# Shaping a helical minibinder against ribosomal protein bL25

The surface covered by this binder was a patch of β-strands and neighboring loops on the large ribosomal subunit protein bL25 of *Caldanaerobacter subterraneus* subsp. *tengcongensis*. It included a tryptophan, a loop bearing threonine and leucine, and several acidic side chains. All structures and binding effects here were model predictions, and experiments might show otherwise.

Target sequence: MQAITLEAVKRETGKSAARRLKNQGYVPAIMYGKDMTENIPLAVEYTKLQKLLQKYGRNVLLNVVVNGTTHTALIKEIQEDTLKGKIIHVDFQRVSMYEEIEATVPLRFEGIGLIESKGGIVQHQLWELTVESLPDKIPQEIVVDLSHLEIGDTLFVKDIPVPEGVKVLDDPEEIVVSILVPKEAGEEEEEEGEGTAEG

Starting binder, 78 residues: NPLVAEGRRVLAELERAMAEDAPDEEIERLIQRLFEILQQLQREFPDDEEVQDAIHRIGRPYRKLVREHKRRKARRNQ

Co-folded model of the target and the binder:
């Protein structure tokens, strides 16, 4: 709940400047949002950002400090090198603590082992939810307990318990998980069409 | 983790196929392959924090690409 301080510096824009920052261990960033008429190009230290994300998660509330001025912000987007998974750019969204904002929250599943002991296979369709809430109410994750599900059950977005003050924006009828039976060895049936594409 | 690396390679192939407007059949094959990799990662490594983080980091762009593919198909069928 407490905002975490992250030091940032203003940066020059352009490919040459961005490359120099990366060579110095910085990640190019930009800040935009509440009460800003222009975006602020920034840079943050890669290792500090990475440690912050590892410890607190992506939805951590930040105090981004630029030239001694503090901006309350959330991470809006992270761009990664797909193959290496390294962060190459970050969007910070400046927020008001009194206005709701949209965020994406990862789902963490529990109880898979119990379903597997019953002979079921958990097919995951959704690994995150899009929510709306005040900035300090955004959860870092939502735990989905599957232990009560039976083979043949489907868990939908509307069935996911969310904390108070959090509104789910995803379609309530979107599938989160399905509990299936194993198929015979050496055969693979085509999936029923809708489930694959709802990811 | 070699399965995570495979997932990232398939995601990169999917990104390229979408950018190059590849045939629907190729894009859908990549979507299905990545789906299968994500299922396998979730099943085999349920308590591995690094793998769970990778699933979410792969899954987010995957979901966006699947939605974009459906939108492109719907527009072509108008």
């Amino acid at each position: 709940m407490q905002a975490i301080t992250l030091e940032a510096v203003k940066r020059e824009t352009g490919k040459s400047a961005a490359r120099r920052l990366k060579n110095q261990g910085y990640v190019p960033a930009i800040m935009y949002g509440k009460d800003m008429t222009e975006n602020i190009p920034l840079a943050v230290e890669y290792t500090k950002l990475q440690k912050l994300l590892q410890k607190y998660g992506r939805n951590v509330l930040l105090n981004v400090v630029v030239n001694g001025t503090t901006h309350t912000a959330l991470i809006k987007e992270i761009q990664e090198d797909t193959l290496k998974g390294k962060i190459i750019h970050v969007d910070f969204q400046r927020v008001s603590m009194y206005e709701e904002i949209e965020a994406t929250v990862p789902l963490r599943f529990e109880g898979i082992g119990l379903i597997e002991s019953k002979g079921g296979i958990v097919q995951h369709q959704l690994w995150e939810l899009t929510v709306e809430s005040l900035p300090d109410k955004i959860p870092q994750e939502i735990v989905v307990d599957l232990s009560h599900l039976e083979i043949g059950d489907t868990l939908f977005v509307k069935d996911i318990p969310v904390p108070e003050g959090v509104k789910v924006l995803d379609d309530p009828e979107e599938i989160v998980v399905s509990i299936l039976v194993p198929k015979e060895a050496g055969e693979e049936e085509e999936e029923e069409g809708e489930g694959t594409a709802e990811g | 983790n070699p399965l995570v690396a495979e997932g990232r390679r398939v995601l990169a192939e999917l990104e390229r196929a979408m950018a190059e407007d590849a045939p629907d059949e190729e894009i859908e094959r990549l979507i299905q392959r990545l789906f299968e990799i994500l299922q396998q990662l979730q099943r085999e490594f349920p308590d591995d924090e690094e793998v769970q983080d990778a699933i979410h980091r792969i899954g987010r762009p995957y979901r966006k690409l699947v939605r974009e593919h459906k939108r492109r198909k719907a527009r072509r069928n108008q």

Binder helix 1 lay against target Thr82 and Leu83, helix 2 followed target Gln123 to Trp127, and helix 3 passed that tryptophan toward target Glu128, Asp170 and Glu174. Each binder variant was made from, and compared with, the best design so far, called the reference.

## Helix 3 along the target strands

H56Y replaced a histidine that rested on target Pro106 and Trp127 and hydrogen-bonded to the backbone of target Leu107 and Trp127. With this mutation, binding was predicted to be poorer. The tyrosine bonded to target Arg58 instead, suggesting that the larger ring could not preserve the backbone bonds.

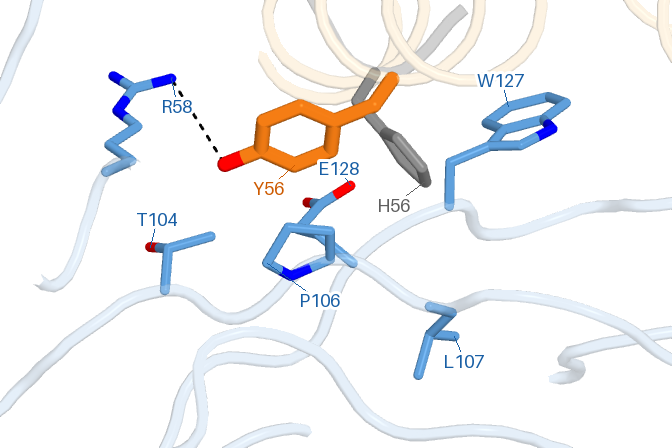
H56Y near target Arg58, Pro106 and Trp127, with the old side chain gray, the new one orange and target residues blue. These views use one predicted model apiece and draw its polar contacts as dashes; some don't hold up in repeat predictions, and the text doesn't count them.

R60Y+R63L replaced two arginines, the first paired with target Glu128 and close to target Arg58, the second paired with target Asp170 and Glu174. The prediction was greatly reduced binding. The binder could no longer be placed reliably, so the loss of salt bridges remained only a plausible explanation.

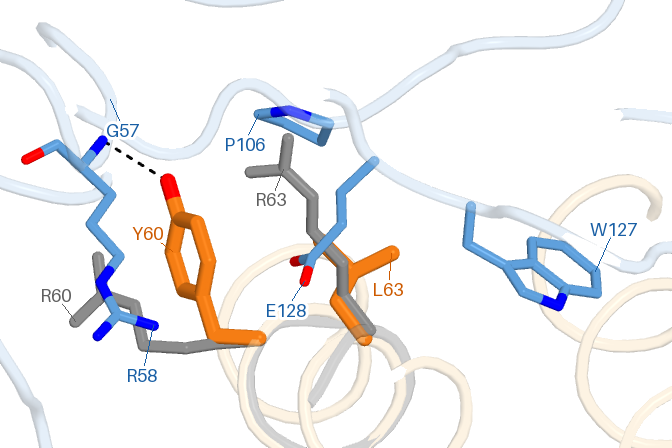
R60Y+R63L near target Arg58, Trp127 and Glu128, with the old binder laid onto the new pose.

R9W+R63K changed binder Arg9, which grazed target Leu83, and binder Arg63, which lay on target Leu126 beside its acidic partners. The computed verdict on binding was neutral. The tryptophan settled against target Leu83, while the lysine kept the bridge to target Asp170 but not Glu174, perhaps preserving enough of the attraction.

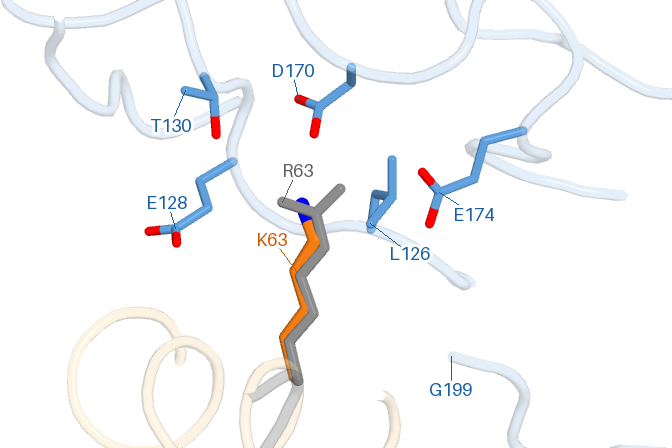
R63K near target Leu126, Asp170 and Glu174.

## Helices 2 and 1 against the target loops

F35L+Q39N altered a phenylalanine lying on target Gln123 and Gln125 and a glutamine bonded to the backbone of target His124. The pair appeared to leave predicted affinity higher, and this variant became the reference. The leucine met target Trp127, the shorter asparagine kept the backbone bond, and binder Gln42 gained a hydrogen bond to target Trp127. Smaller side chains may have seated helix 2 better, although this variant could not apportion the credit.

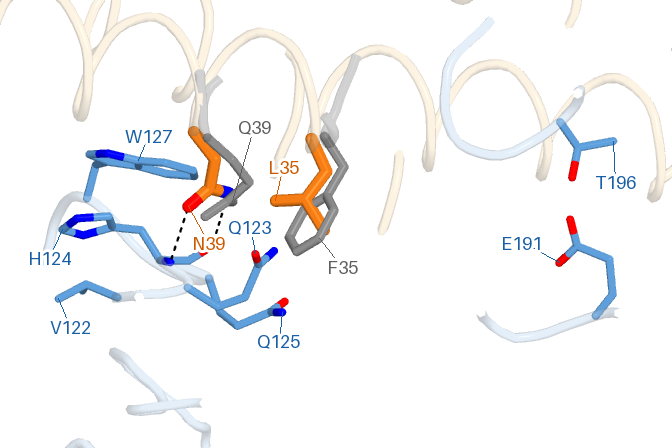
F35L+Q39N near target Gln123, His124, Gln125 and Trp127.

R8K replaced an arginine that bridged to target Glu80, bonded to the backbone of target Thr82 and touched target Leu83. After this mutation, the binder was expected to bind more loosely. The lysine only brushed target Thr82, and binder Leu11 and Ala12 lost their packing against that loop. Positive charge alone was apparently insufficient to hold helix 1 there.

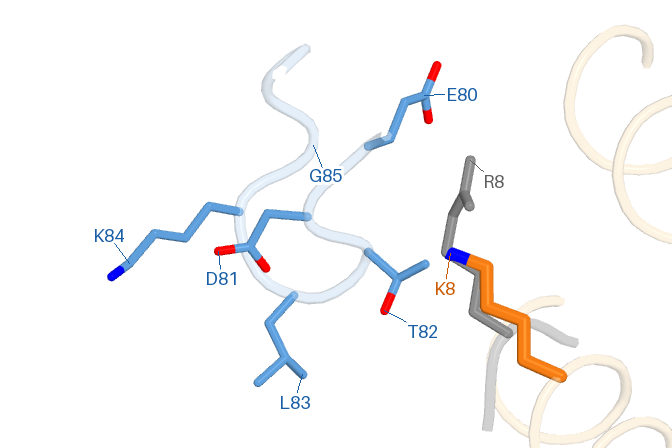
R8K near target Glu80, Thr82 and Leu83.

## The acidic patch and its flanking contacts

R60H replaced the arginine that paired with target Glu128 while crowding the positively charged target Arg58. With histidine there, binding was predicted to be better, and the mutation was carried forward. The ring lay against target Glu128 and hydrogen-bonded to it, while binder Arg63 gained a salt bridge to the same glutamate. Histidine probably eased charge repulsion without giving up close contact.

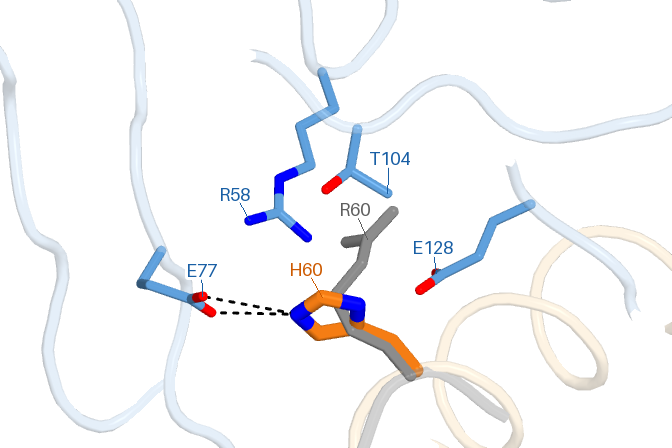
R60H near target Arg58 and Glu128.

E13Q+L35F changed a glutamate with no lasting target contact and the leucine on target Trp127. The prediction was essentially unchanged binding. Binder Gln13 made no lasting contact either, while the phenylalanine returned to target Gln123 and Gln125 and reached target Thr196 and Ala197. Leucine therefore seemed dispensable at this position.

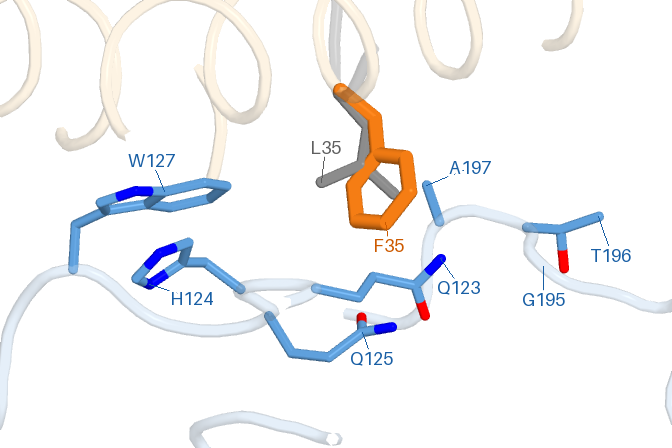
L35F near target Gln123, Gln125, Trp127 and Thr196.

R57H+R63Q replaced one arginine bridged to target Glu80 and another bridged to target Glu128, Asp170 and Glu174. The modelled verdict on binding was unfavorable. The histidine hydrogen-bonded to target Glu80, the glutamine bonded to the target backbone, and helix 1 lost contacts with target Thr82. The new hydrogen bonds may not have repaid the combined loss of charge pairing and loop contact.

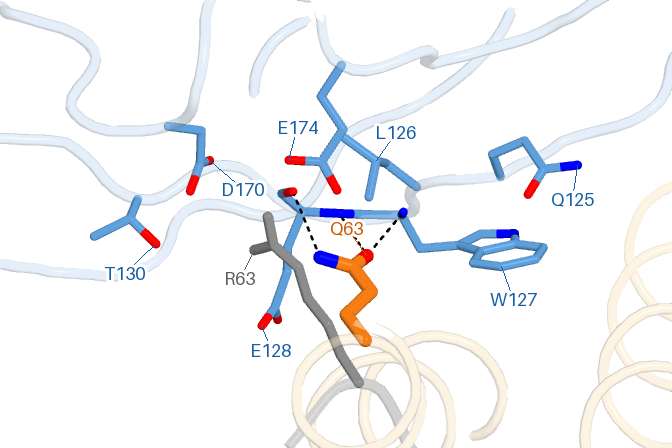
R63Q near target Leu126, Trp127 and Glu128.

R8Q replaced the arginine spanning target Glu80, Thr82 and Leu83. It seemed to leave predicted affinity where it was. The glutamine rested on target Thr82, and binder Leu11 and Ala12 stayed against the loop. The contrast with lysine suggested that seating helix 1 mattered more than the charge here.

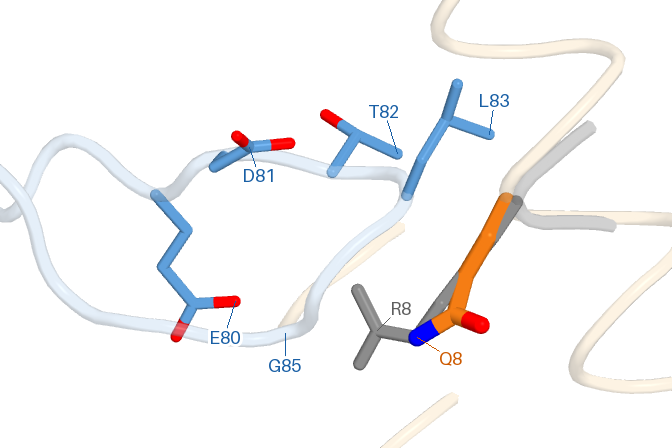
R8Q near target Glu80, Thr82 and Leu83.

L35Q+R63N exchanged the leucine on target Trp127 and the arginine in the acidic patch for amides. After both mutations, the binder was expected to bind about as before. The glutamine hydrogen-bonded to target Gln125, and the asparagine to the backbone of target Gln125 and Trp127, possibly offsetting the lost salt bridges.

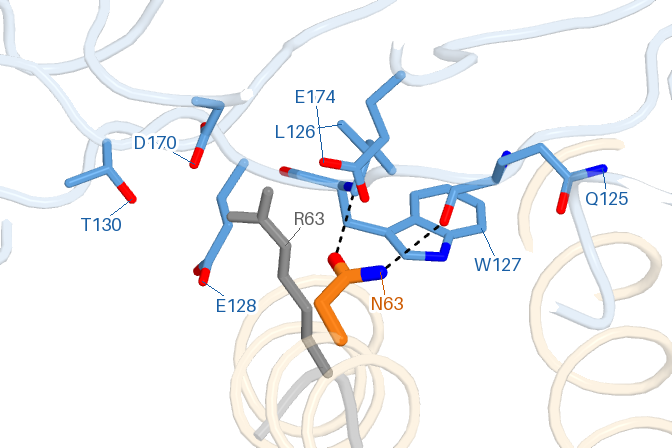
R63N near target Gln125, Leu126 and Trp127.

H56W+R63W replaced the histidine bonded to the backbone of target Leu107 and Trp127, along with the arginine in the acidic patch. With both tryptophans present, binding was predicted to be far poorer. Binder Trp56 lacked the bond to target Leu107, and binder Trp63 covered the acidic residues and bonded to target Asp170 without balancing their charge. Broad contact was apparently no substitute for matching chemistry, though neither mutation could be blamed alone.

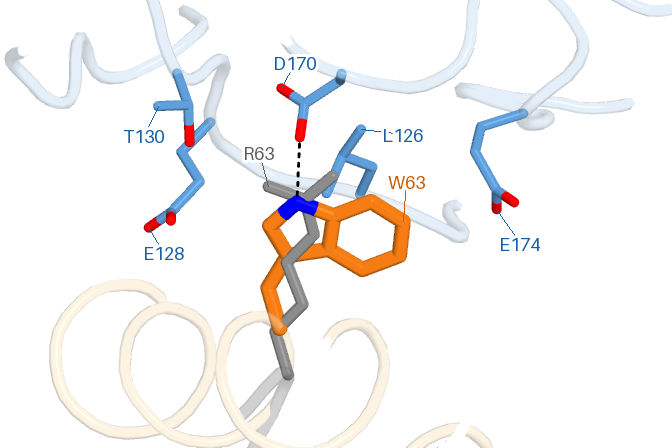
R63W near target Glu128, Asp170 and Glu174.

L35F+H60S changed the leucine on target Trp127 and the histidine on target Glu128. The prediction was reduced binding. The phenylalanine again met target Gln123 and Gln125. The serine bonded to target Glu128 without packing against it, and binder His56 lost its bond to target Leu107. Because L35F had been tolerated alongside E13Q, losing the histidine ring was the likelier cause.

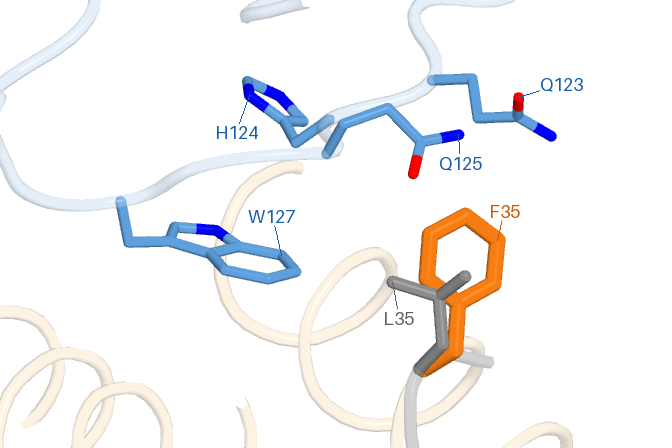
L35F near target Gln123, Gln125 and Trp127.

R8H+R63M replaced arginines that engaged the target Thr82 loop and the acidic patch. The computed verdict on binding was strongly unfavorable. The histidine still held target Thr82, but binder Leu11 and Ala12 lost their loop contacts. The methionine lay across target Leu126, Trp127 and Glu128 without salt bridges. Weakening two separate regions may have compounded the cost.

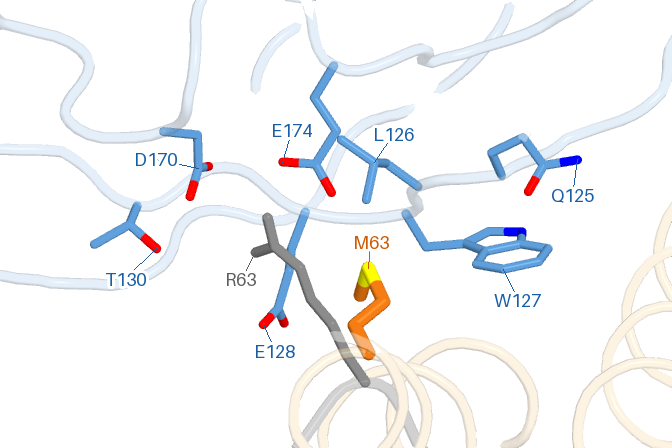
R63M near target Leu126, Trp127 and Glu128.

R63N, this time alone, replaced the arginine bridged to target Glu128, Asp170 and Glu174. It appeared to leave predicted affinity lower. The asparagine made only a hydrogen bond to target Glu128. This supported the value of a long, positive side chain here and suggested that L35Q had compensated in the earlier pair.

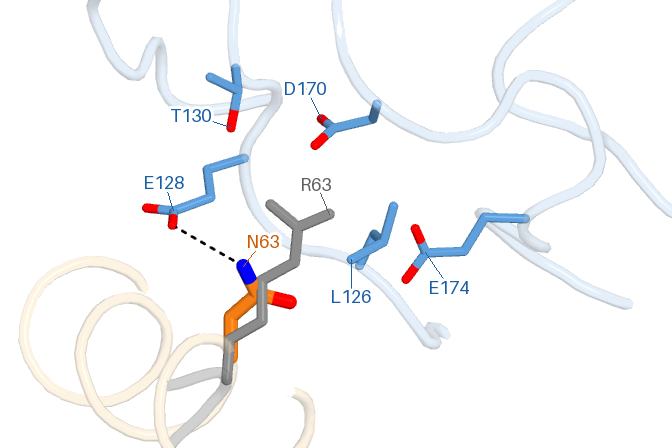
R63N near target Glu128, Asp170 and Glu174.

## Around the target tryptophan and threonine

G59A+P61N changed two helix 3 residues, neither in steady contact with the target. After these mutations, the binder was expected to bind slightly more tightly, and it became the reference. The alanine's methyl group reached target Trp127, as did binder Asn39, while binder Asn61 made no lasting contact. Glycine and proline both tend to destabilize helices, so a steadier helix, added packing or both could have contributed.

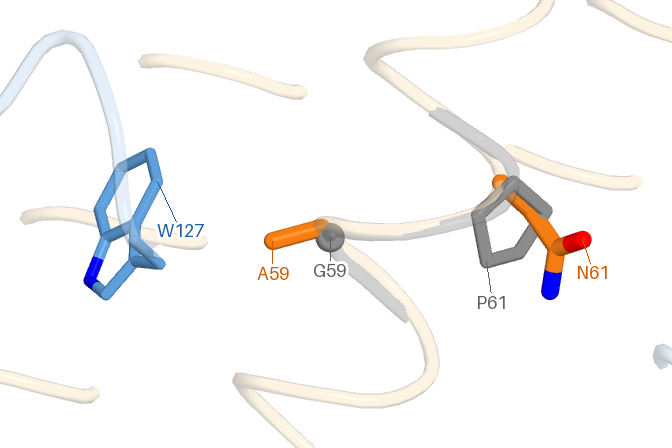
G59A+P61N with target Trp127.

R8Y+Q42G replaced an arginine then lying along target Thr82 to Gly85 and a glutamine that touched target His124 and bonded to target Trp127. With this pair, binding was predicted to be slightly poorer. The tyrosine touched target Thr82 and Gly85, the glycine made no steady contact, and binder Ala12 and Glu15 lost interactions with the loop. Either mutation could have accounted for the small decline.

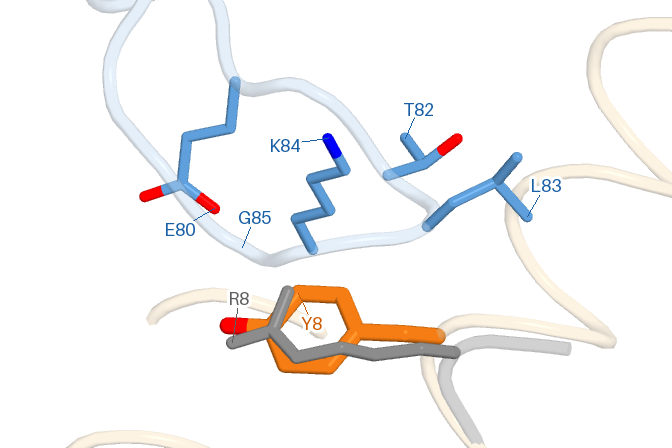
R8Y near target Thr82, Leu83 and Gly85.

## The interface as a whole

The best design combined F35L+Q39N+G59A+H60 with P61N, its His60 coming from R60H. Its interface was modelled with confidence, and its predicted binding was far better than that of the starting design.

Final binder: NPLVAEGRRVLAELERAMAEDAPDEEIERLIQRLLEILNQLQREFPDDEEVQDAIHRIAHNYRKLVREHKRRKARRNQ

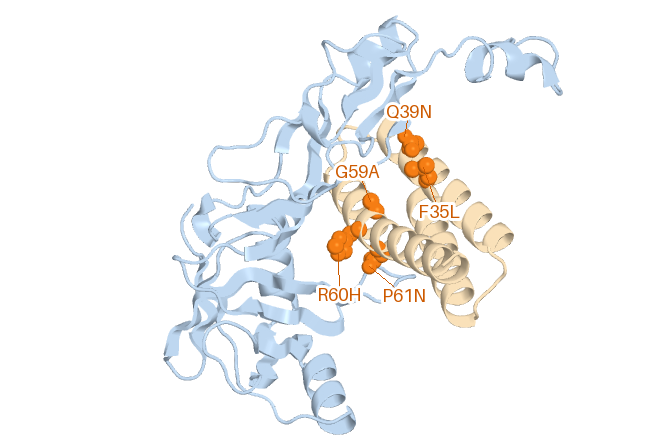
The final complex, with the target pale blue, the binder pale orange and side chains that differ from the start as orange spheres.

The predictions favored surrounding target Trp127 with aliphatic side chains from binder Leu35, Leu38, Ile55 and Ala59, although position 35 also accepted phenylalanine or glutamine in some pairings. Beside these, binder Asn39 and His56 supplied hydrogen bonds to the target backbone, and binder Gln42 bonded to the tryptophan. On helix 1, the predictions favored keeping binder Leu11, Ala12 and Glu15 against the target Thr82 loop, with arginine or glutamine at position 8.

The target's acidic residues were met by long, positive side chains, with binder Arg63 the best tested and binder Arg57, Lys64 and Arg67 adding salt bridges. At binder position 60, close to target Arg58, histidine was preferred to arginine. The predictions argued against larger aromatic rings at binder position 56, lysine at position 8, and removing the charge at position 63 without compensating contacts.